# Substitutions in a minibinder against riboflavin kinase

A lone phenylalanine is the only aromatic residue in a mostly helical patch on riboflavin kinase from Sulfolobales, where it keeps company with leucines, methionines and charged side chains. This protein is the target, and the binder is a 63-residue minibinder. None of these designs has been made or assayed, so every structure and outcome is a prediction.

Target sequence: MIKLTDEGEKMLRECAESLVDLFAKNRIVKIKAKVTSGLGEGRIFVSLPYYMEAFNKFLGFQPYPGTLNAVIYDRISMENRLLLDLSRGILIPEHKEPNRVLGSVKAFPASINSVSPVAVVIPTRTTHPKSVVELLSPHKLREKLELEDGDEIEIEVYL

Starting binder sequence: SLRSLFRRLFDIEDEEEFDKLLYGFMDVPENAKNGLEVSEEELEDAADLALHFLYYYYFERPQ

In silico complex, binder last:
């Protein structure tokens, strides 16, 4: 097998980006994942005043202070997760403070097991693997959906 | 050329299948932009190919 050149792979990626732009209009993609625990970092992140206000402004709801974390476990869902990277989504801009920069976040409206509103949030500077999805909602999703670690969820993401 | 690169990437022996895949990467987006009719099936097929490439690109390509 001949290894692709960087230029050739860039050309194919650009073609794929064009197809994503055409495909994503008014589309819903499905991501299957298993609920997992984080280290509480989502609660800290969502509770920051800038993000709380920005999520309300850009997503249209006041979030419960925390995220539901889940891990993708199948290939088709992982392909759909990569589609989010190439999609525009809703951009929540970065915010500069005197002693730190609060990074930008890309978000997508979603539902989980038919519960809404929900958003998938992808911070630009995330350290999570792409297989980990973070979910934001005005609901405390674990309680609303009666979820425990290891439970499977189906996320419908609105591109 | 893009055709030459596409053939190396996918290693498809069936010439008709190869042309269908290449059409998806080259023509479907351009036809849609120019107002030519693109069926929902054609768009979905092209998007599936794009996602297969991106999965290869991020997770399977050699280093």
């Amino acid at each position: 097998m001949i290894k692709l050149t960087d230029e050739g792979e860039k050309m194919l990626r650009e073609c794929a980006e064009s197809l994503v732009d055409l495909f994503a209009k008014n589309r819903i993609v499905k991501i299957k994942a298993k609920v997992t625990s984080g280290l509480g970092e989502g609660r800290i992140f969502v509770s920051l005043p800038y993000y709380m206000e920005a999520f309300n402004k850009f997503l249209g709801f006041q979030p419960y202070p925390g995220t539901l974390n889940a891990v993708i476990y199948d290939r088709i869902s992982m392909e759909n997760r990569l589609l989010l990277d190439l999609s525009r989504g809703i951009l929540i801009p970065e915010h500069k403070e005197p002693n730190r920069v609060l990074g930008s976040v890309k978000a997508f409206p979603a539902s989980i097991n038919s519960v809404s509103p929900v958003a998938v949030v992808i911070p630009t500077r995330t350290t999570h693997p792409k297989s980990v999805v973070e979910l934001l909602s005005p609901h405390k999703l674990r309680e609303k959906l009666e979820l425990e670690d290891g439970d499977e969820i189906e996320i419908e993401v609105y591109l | 050329s893009l055709r030459s690169l596409f053939r190396r990437l996918f290693d498809i022996e069936d010439e008709e299948e190869f042309d269908k895949l290449l059409y998806g990467f080259m023509d479907v987006p351009e036809n849609a932009k120019n107002g030519l009719e693109v069926s929902e099936e054609e768009l979905e097929d092209a998007a599936d190919l794009a996602l297969h490439f991106l999965y290869y690109y991020y997770f399977e390509r050699p280093q």

Each mutant is built from the baseline, the best design so far, and compared with it. The first baseline is the starting binder, which the model cannot place reliably on the target.

## P29S

Variant P29S is predicted to lower affinity. Serine replaces a proline in binder helix 2, but neither form settles into a dependable pose, so no contact explains the loss. The baseline stays.

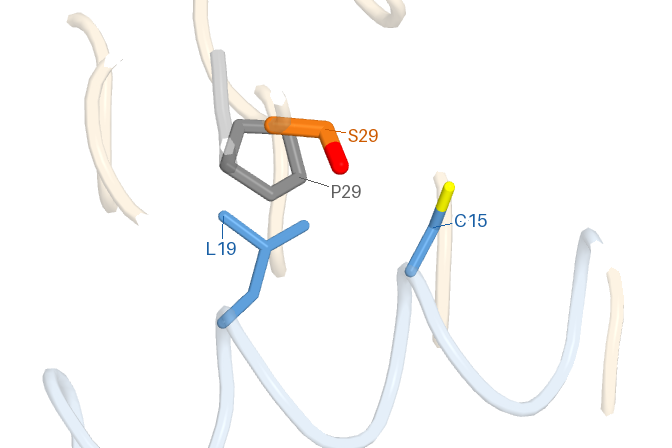
P29S near target Cys15 and Leu19, with the old binder laid onto the new pose; close-ups show the old side chain in gray, the new in orange and target residues in blue. These views use one predicted model apiece and draw its polar contacts as dashes; the description keeps to bonds found in a majority of the models.

## F53L

The model says F53L weakens the interface. An aromatic ring in binder helix 3 gives way to a smaller aliphatic group. Placement is uncertain before and after, leaving the cause open, and the mutant is dropped.

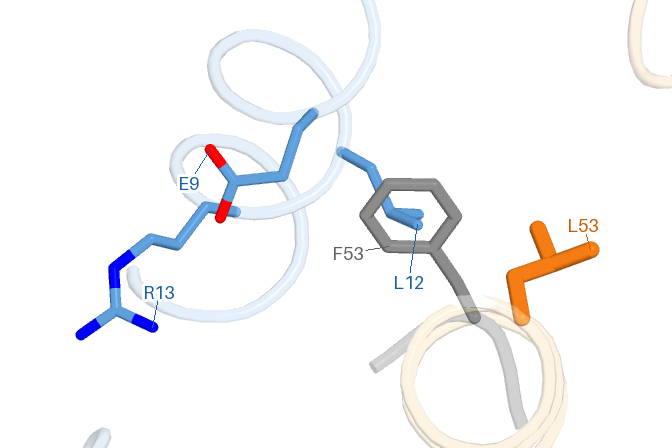
F53L with target Glu9, Leu12 and Arg13.

## L2P

L2P in the binder is expected to leave binding about as it is. Proline is often tolerated at the start of a helix, which may apply here in helix 1. The pose remains unresolved, and the baseline is unchanged.

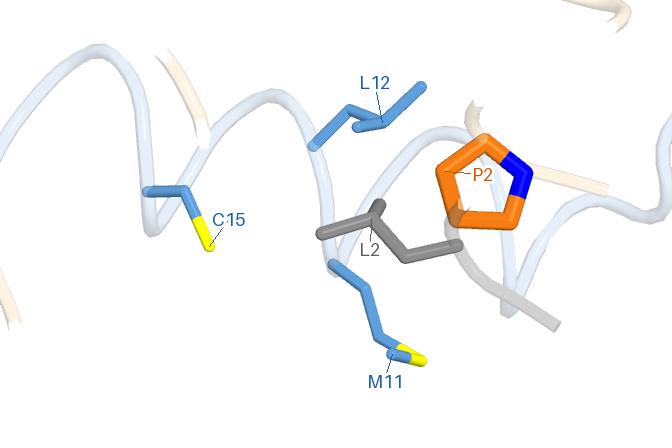
L2P beside target Met11, Leu12 and Cys15.

## A50L

What A50L does is reduce predicted binding. Leucine adds considerable hydrophobic bulk to binder helix 3 without producing a trustworthy pose. Alanine stays.

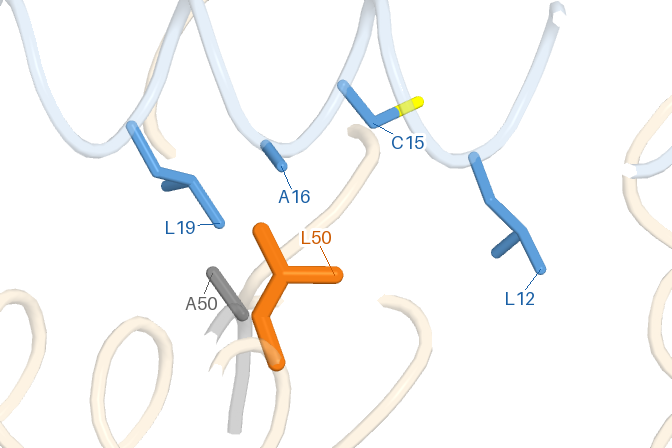
A50L with target Leu12, Cys15, Ala16 and Leu19.

## L5V+F6M+L43F

Against the target, the L5V+F6M+L43F form is predicted to perform worse than the baseline. It reshapes hydrophobic side chains in binder helices 1 and 3. With no reliable pose and the changes arriving together, none can be singled out, and all are discarded.

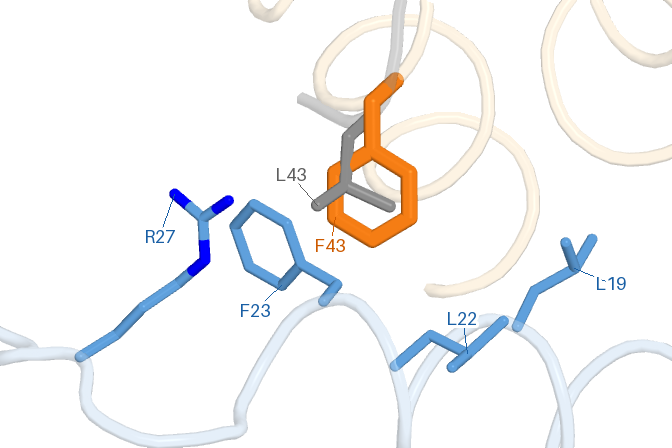
L43F with target Leu19, Leu22, Phe23 and Arg27.

## E44D

Variant E44D is predicted to roughly preserve affinity. Aspartate keeps the negative charge in binder helix 3 on a shorter side chain. The binder still has no clear seat on the target, and glutamate stays.

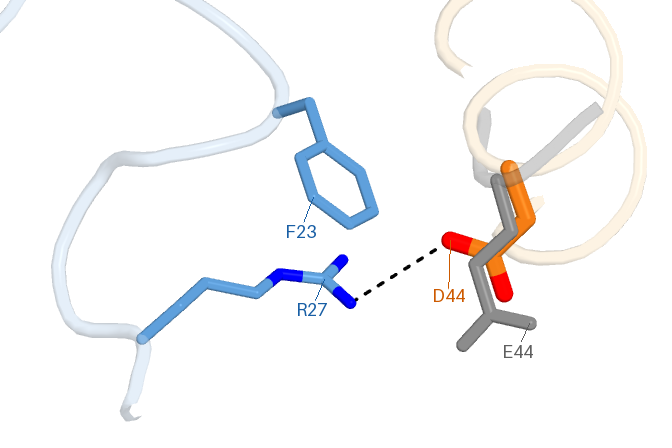
E44D near target Phe23 and Arg27.

## F53H

The model says F53H weakens the interface, again without a usable pose. Both leucine and the more polar histidine fall short at binder position 53, suggesting that a large nonpolar ring is useful there. Phenylalanine is retained.

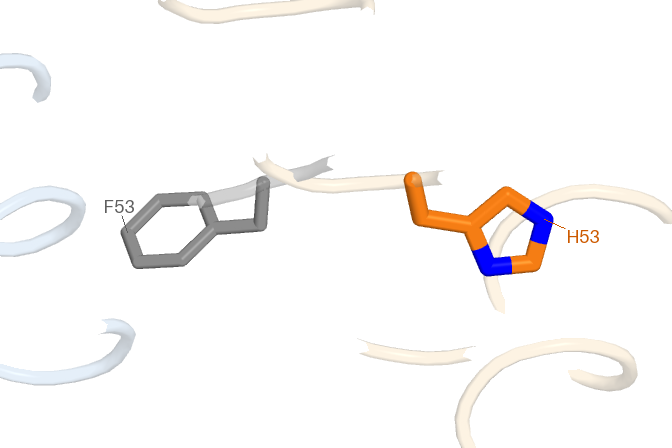
F53H, with the old binder laid onto the new pose and no target residue close enough to draw.

## L2P+A47V+A50V

L2P+A47V+A50V in the binder strengthens predicted binding, and a credible pose emerges. In binder helix 3, Val47 rests against target Leu19 and Phe23, while Val50 also meets target Leu19. Binder Pro2 makes no consistent contact.

The valines plausibly fill out a hydrophobic face that alanines leave too shallow. L2P alone is neutral, which also points toward them, though neither valine is tested separately. Since A50L loses, position 50 may accept only modest growth. All three substitutions enter the baseline.

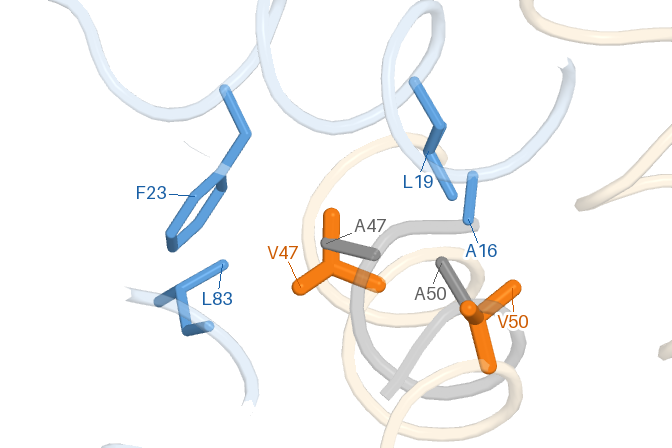
A50V and A47V with target Ala16, Leu19, Phe23 and Leu83.

## F59Y

In the prediction, F59Y basically leaves binding as it was. Binder Phe59, late in helix 3, touches target Met78, Leu82 and Lys130. Tyrosine gives up Lys130, while binder Tyr55 picks up target Leu82. The exchange appears to be even, and the baseline keeps phenylalanine.

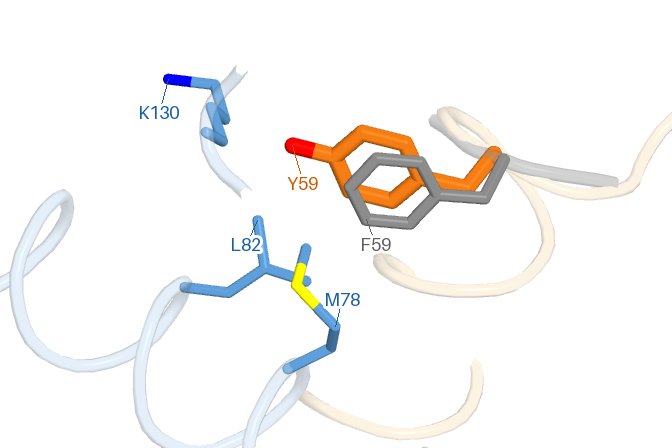
F59Y with target Met78, Leu82 and Lys130.

## P29S+L51K+Y55M

The P29S+L51K+Y55M form is predicted to outperform the baseline, and the pose shifts. Binder Pro29 lies against target Ser18 and Leu19, whereas serine meets Cys15 and Leu19. In helix 3, binder Lys51 keeps leucine's contacts with target Glu79 and Leu83 but releases Leu82. Binder Met55 adds target Leu82 to the Arg75, Met78 and Glu79 that tyrosine covers.

Elsewhere, binder Leu5 gains target Glu9 and Leu12, and binder Phe25 gains target Leu19. Binder Leu9, Val28 and Ala32 ease away from target Leu4, Leu19 and Leu22, respectively.

Flexible lysine and methionine may suit a surface that mixes charged and nonpolar groups, but credit cannot be divided. All three substitutions are carried forward, including P29S, which loses on its own in the starting binder.

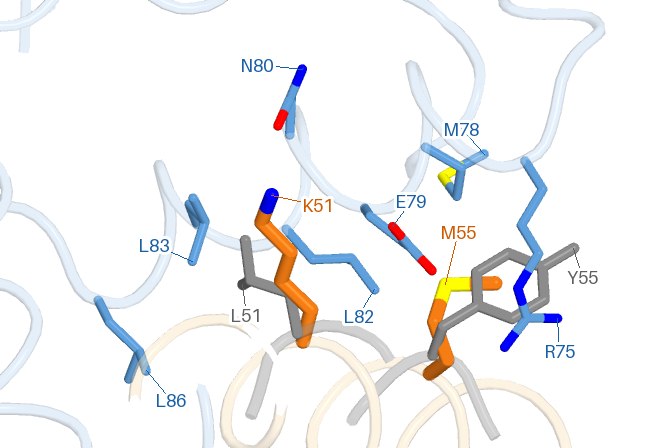
Y55M and L51K with target residues including Arg75, Met78, Glu79, Leu82 and Leu83.

## P2Y

Variant P2Y is modelled as roughly affinity-preserving. In the current pose, binder Pro2 touches target Met11 and Leu12. Tyrosine holds only Leu12, while binder Val47 gains target Leu19. The larger ring brings no evident advantage, so proline remains.

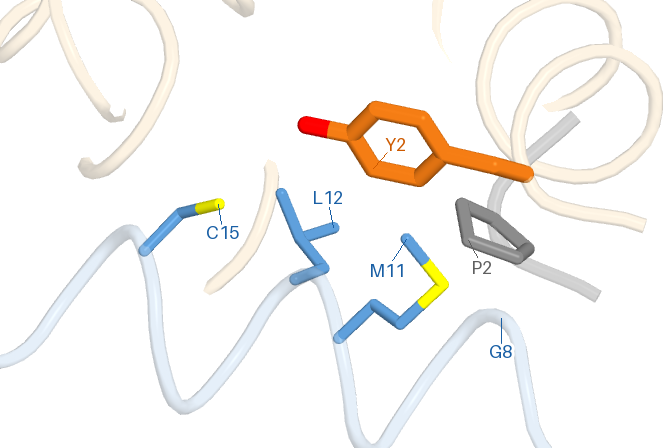
P2Y with target Gly8, Met11, Leu12 and Cys15.

## E40H+K51V+M55E

The model says E40H+K51V+M55E greatly weakens the interface, and the binder can no longer be placed with confidence. In the baseline, binder Glu40 forms a salt bridge with target Arg27, and binder Lys51 and Met55 both lean on target Glu79 and nearby hydrophobic residues.

Histidine removes the bridging negative charge, valine removes lysine's reach and charge, and the new glutamate could repel target Glu79. Any of these helix 3 changes may contribute, and none is kept.

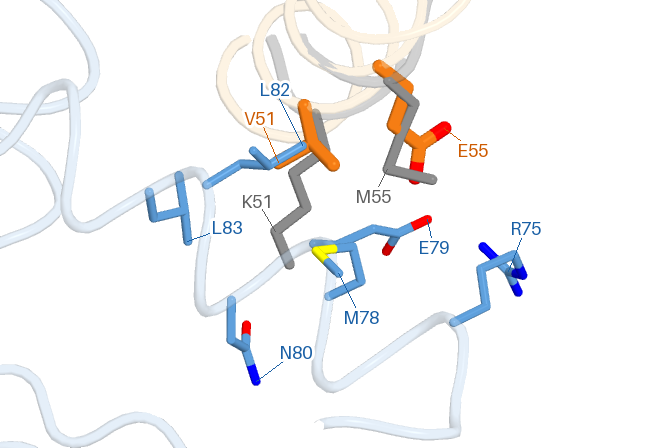
M55E and K51V with target residues including Arg75, Met78, Glu79 and Leu83.

## M26Q+K51M+Y58R

M26Q+K51M+Y58R in the binder sharply weakens predicted binding and leaves the pose undefined. Beforehand, binder Met26 in helix 2 touches target Met11, binder Lys51 touches target Glu79 and Leu83, and binder Tyr58 in helix 3 touches target Ile2, Leu82 and Lys130.

Glutamine makes a nonpolar contact polar, methionine removes a charge, and arginine may put like charges together at target Lys130. These possible causes cannot be separated. The baseline stands.

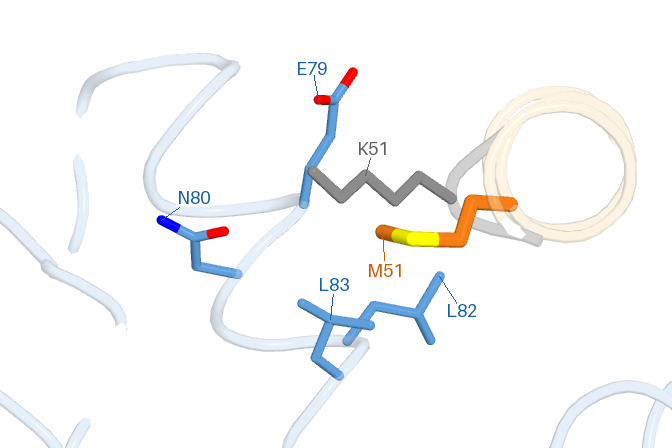
K51M with target Glu79, Asn80, Leu82 and Leu83.

## L5I+V28T+D45E

What L5I+V28T+D45E does is boost predicted binding. In helix 1, binder Ile5 retains leucine's contacts with target Glu9 and Leu12 and adds Gly8. Binder position 28 in helix 2 only grazes target Leu19 as either valine or threonine, and position 45 in helix 3 has no lasting contact in either form.

Glycine leaves a shallow spot on a helix that isoleucine may fit well, although this mutant does not isolate L5I. All three substitutions join the baseline.

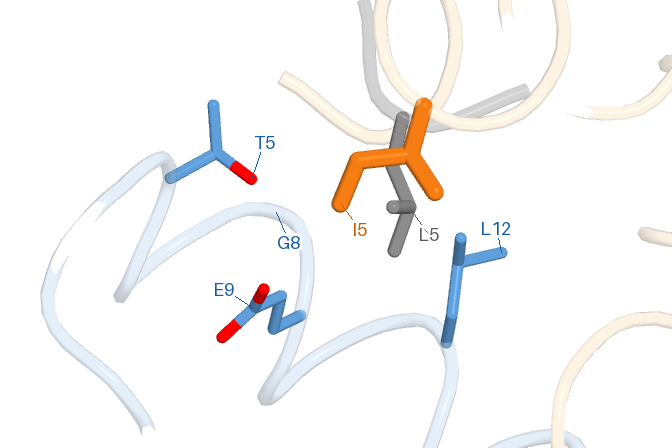
L5I with target Thr5, Gly8, Glu9 and Leu12.

## L49A

Against the target, the L49A form is predicted to do better than the baseline. Neither leucine nor alanine at this binder helix 3 position steadily touches the target, so contacts do not explain the gain. Alanine favors helices and may help the binder's own fold. The substitution is kept.

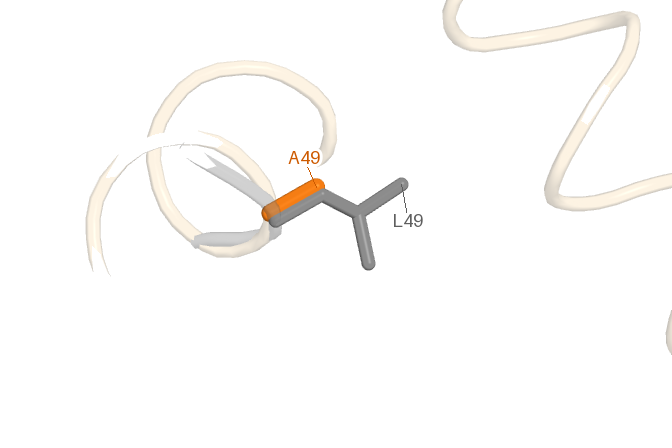
L49A, with no target residue close enough to draw.

## L22F

Variant L22F is predicted to enhance affinity. Binder position 22, in helix 2, has no persistent target contact before or after. Better packing within the binder is possible, but the interface offers no explanation. Phenylalanine is carried forward.

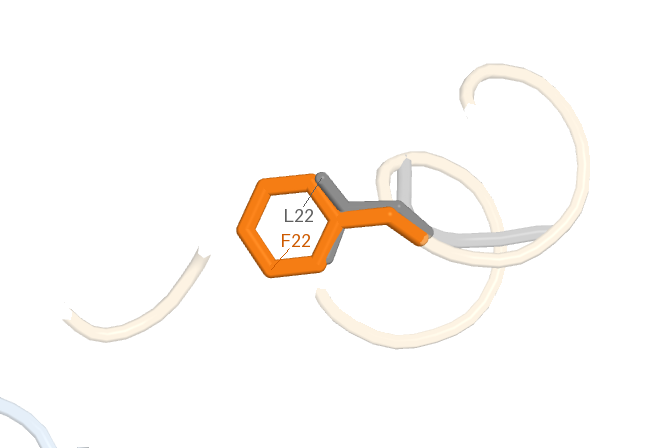
L22F in the binder, with no target residue near enough to show.

## K51I

The model says K51I severely weakens the interface. Isoleucine still meets target Glu79 and Leu83, as lysine does, but its neighbors in helix 3 let go: binder Val47 and Leu54 lose target Leu83, and binder Phe53 loses target Arg13.

This mutant isolates position 51. Lysine's flexible stem and positive tip may suit a spot between a leucine and a glutamate better than a purely nonpolar group, although no salt bridge is seen. Lysine stays.

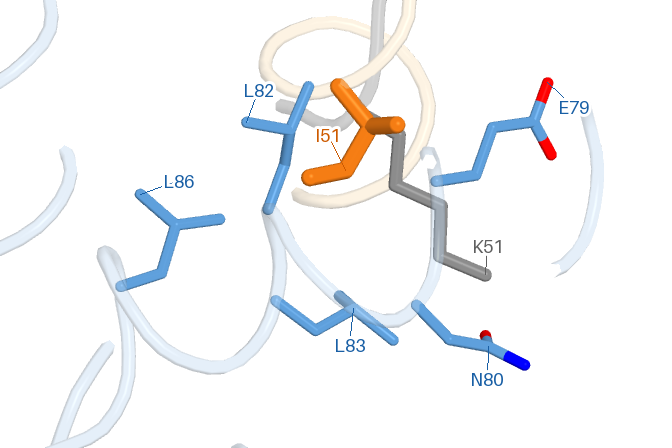
K51I with target Glu79, Asn80, Leu82, Leu83 and Leu86.

## I5F

I5F in the binder is computed to weaken binding greatly. Binder Ile5 sits against target Gly8, Glu9 and Leu12, while phenylalanine keeps only Leu12 and reaches Leu4 instead. Binder Phe25 gains target Leu12, but binder Tyr56 loses its hydrogen bond to target Glu9. The ring seems too bulky for this shallow spot, and isoleucine is retained.

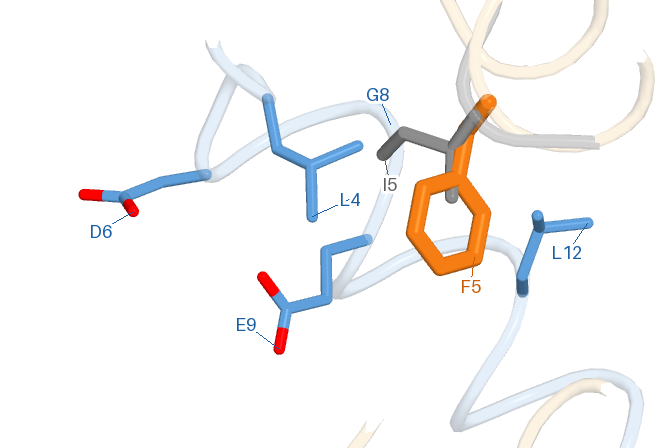
I5F with target Leu4, Asp6, Gly8, Glu9 and Leu12.

## A32Y+A46W+K51F

What A32Y+A46W+K51F does is cut predicted binding steeply, leaving no dependable pose. In the baseline, binder Ala32 in helix 2 skims target Ser18, Leu19 and Leu22, and binder Ala46 in helix 3 nestles against target Leu19. Large rings may crowd these places, while K51F removes the lysine beside target Glu79 and Leu83. No single substitution can be blamed, and all are dropped.

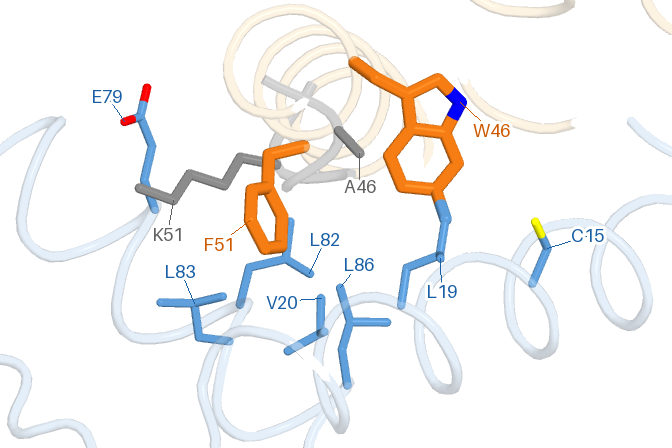
K51F and A46W with target residues including Cys15, Leu19, Glu79 and Leu83.

## The final design

The best design overall is the baseline reached with L22F. It carries L2P+L5I+L22F+V28T+P29S+D45E+A47V+L49A+A50V+L51K+Y55M, has a confidently modelled interface and is predicted to bind far better than the starting binder.

Final binder sequence: SPRSIFRRLFDIEDEEEFDKLFYGFMDTSENAKNGLEVSEEELEEAVDAVKHFLMYYYFERPQ

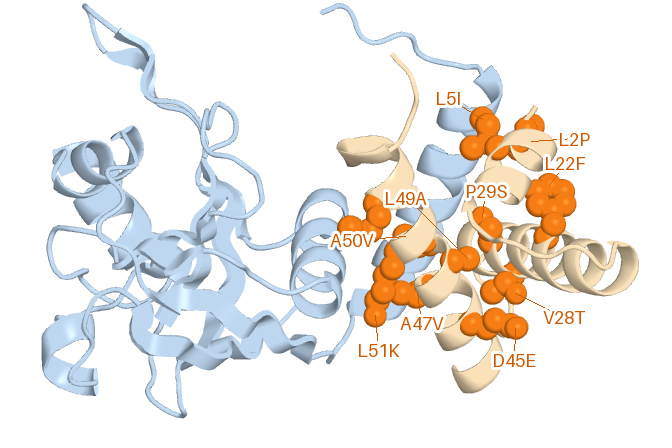
The whole final complex, with the target in pale blue, the binder in pale orange and side chains that differ from the start as orange spheres.

## What this target wants from a binder

The predictions favor a closely fitted hydrophobic face, built mainly on binder helix 3. Binder Leu43, Ala46, Val47 and Val50 cover the patch around target Leu19 and Phe23, with Phe25 and Ser29 joining from binder helix 2. Binder Leu54, Met55, Tyr58 and Phe59 gather around target Leu82. Near target Leu12, the favored binder residues are an aliphatic Ile5 and, judging from early mutants with uncertain poses, an aromatic Phe53. At binder position 51, lysine is preferred against target Glu79 and Leu83.

Polar contacts border this face in the model. Binder Glu40 and Glu44 pair with target Arg27, binder Glu60 pairs with target Arg75, and binder Tyr56 and Arg61 engage target Glu9. Away from the interface, binder Phe22 and Ala49 each improve predicted binding.

The predictions argue most directly against phenylalanine at binder position 5 and isoleucine at 51 and, in the starting binder, against leucine at 50 or smaller residues at 53. Less certainly, because the changes come in groups, they disfavor large rings at binder positions 32 and 46, loss of the acid at 40, and charges that match nearby target charges at 55 and 58.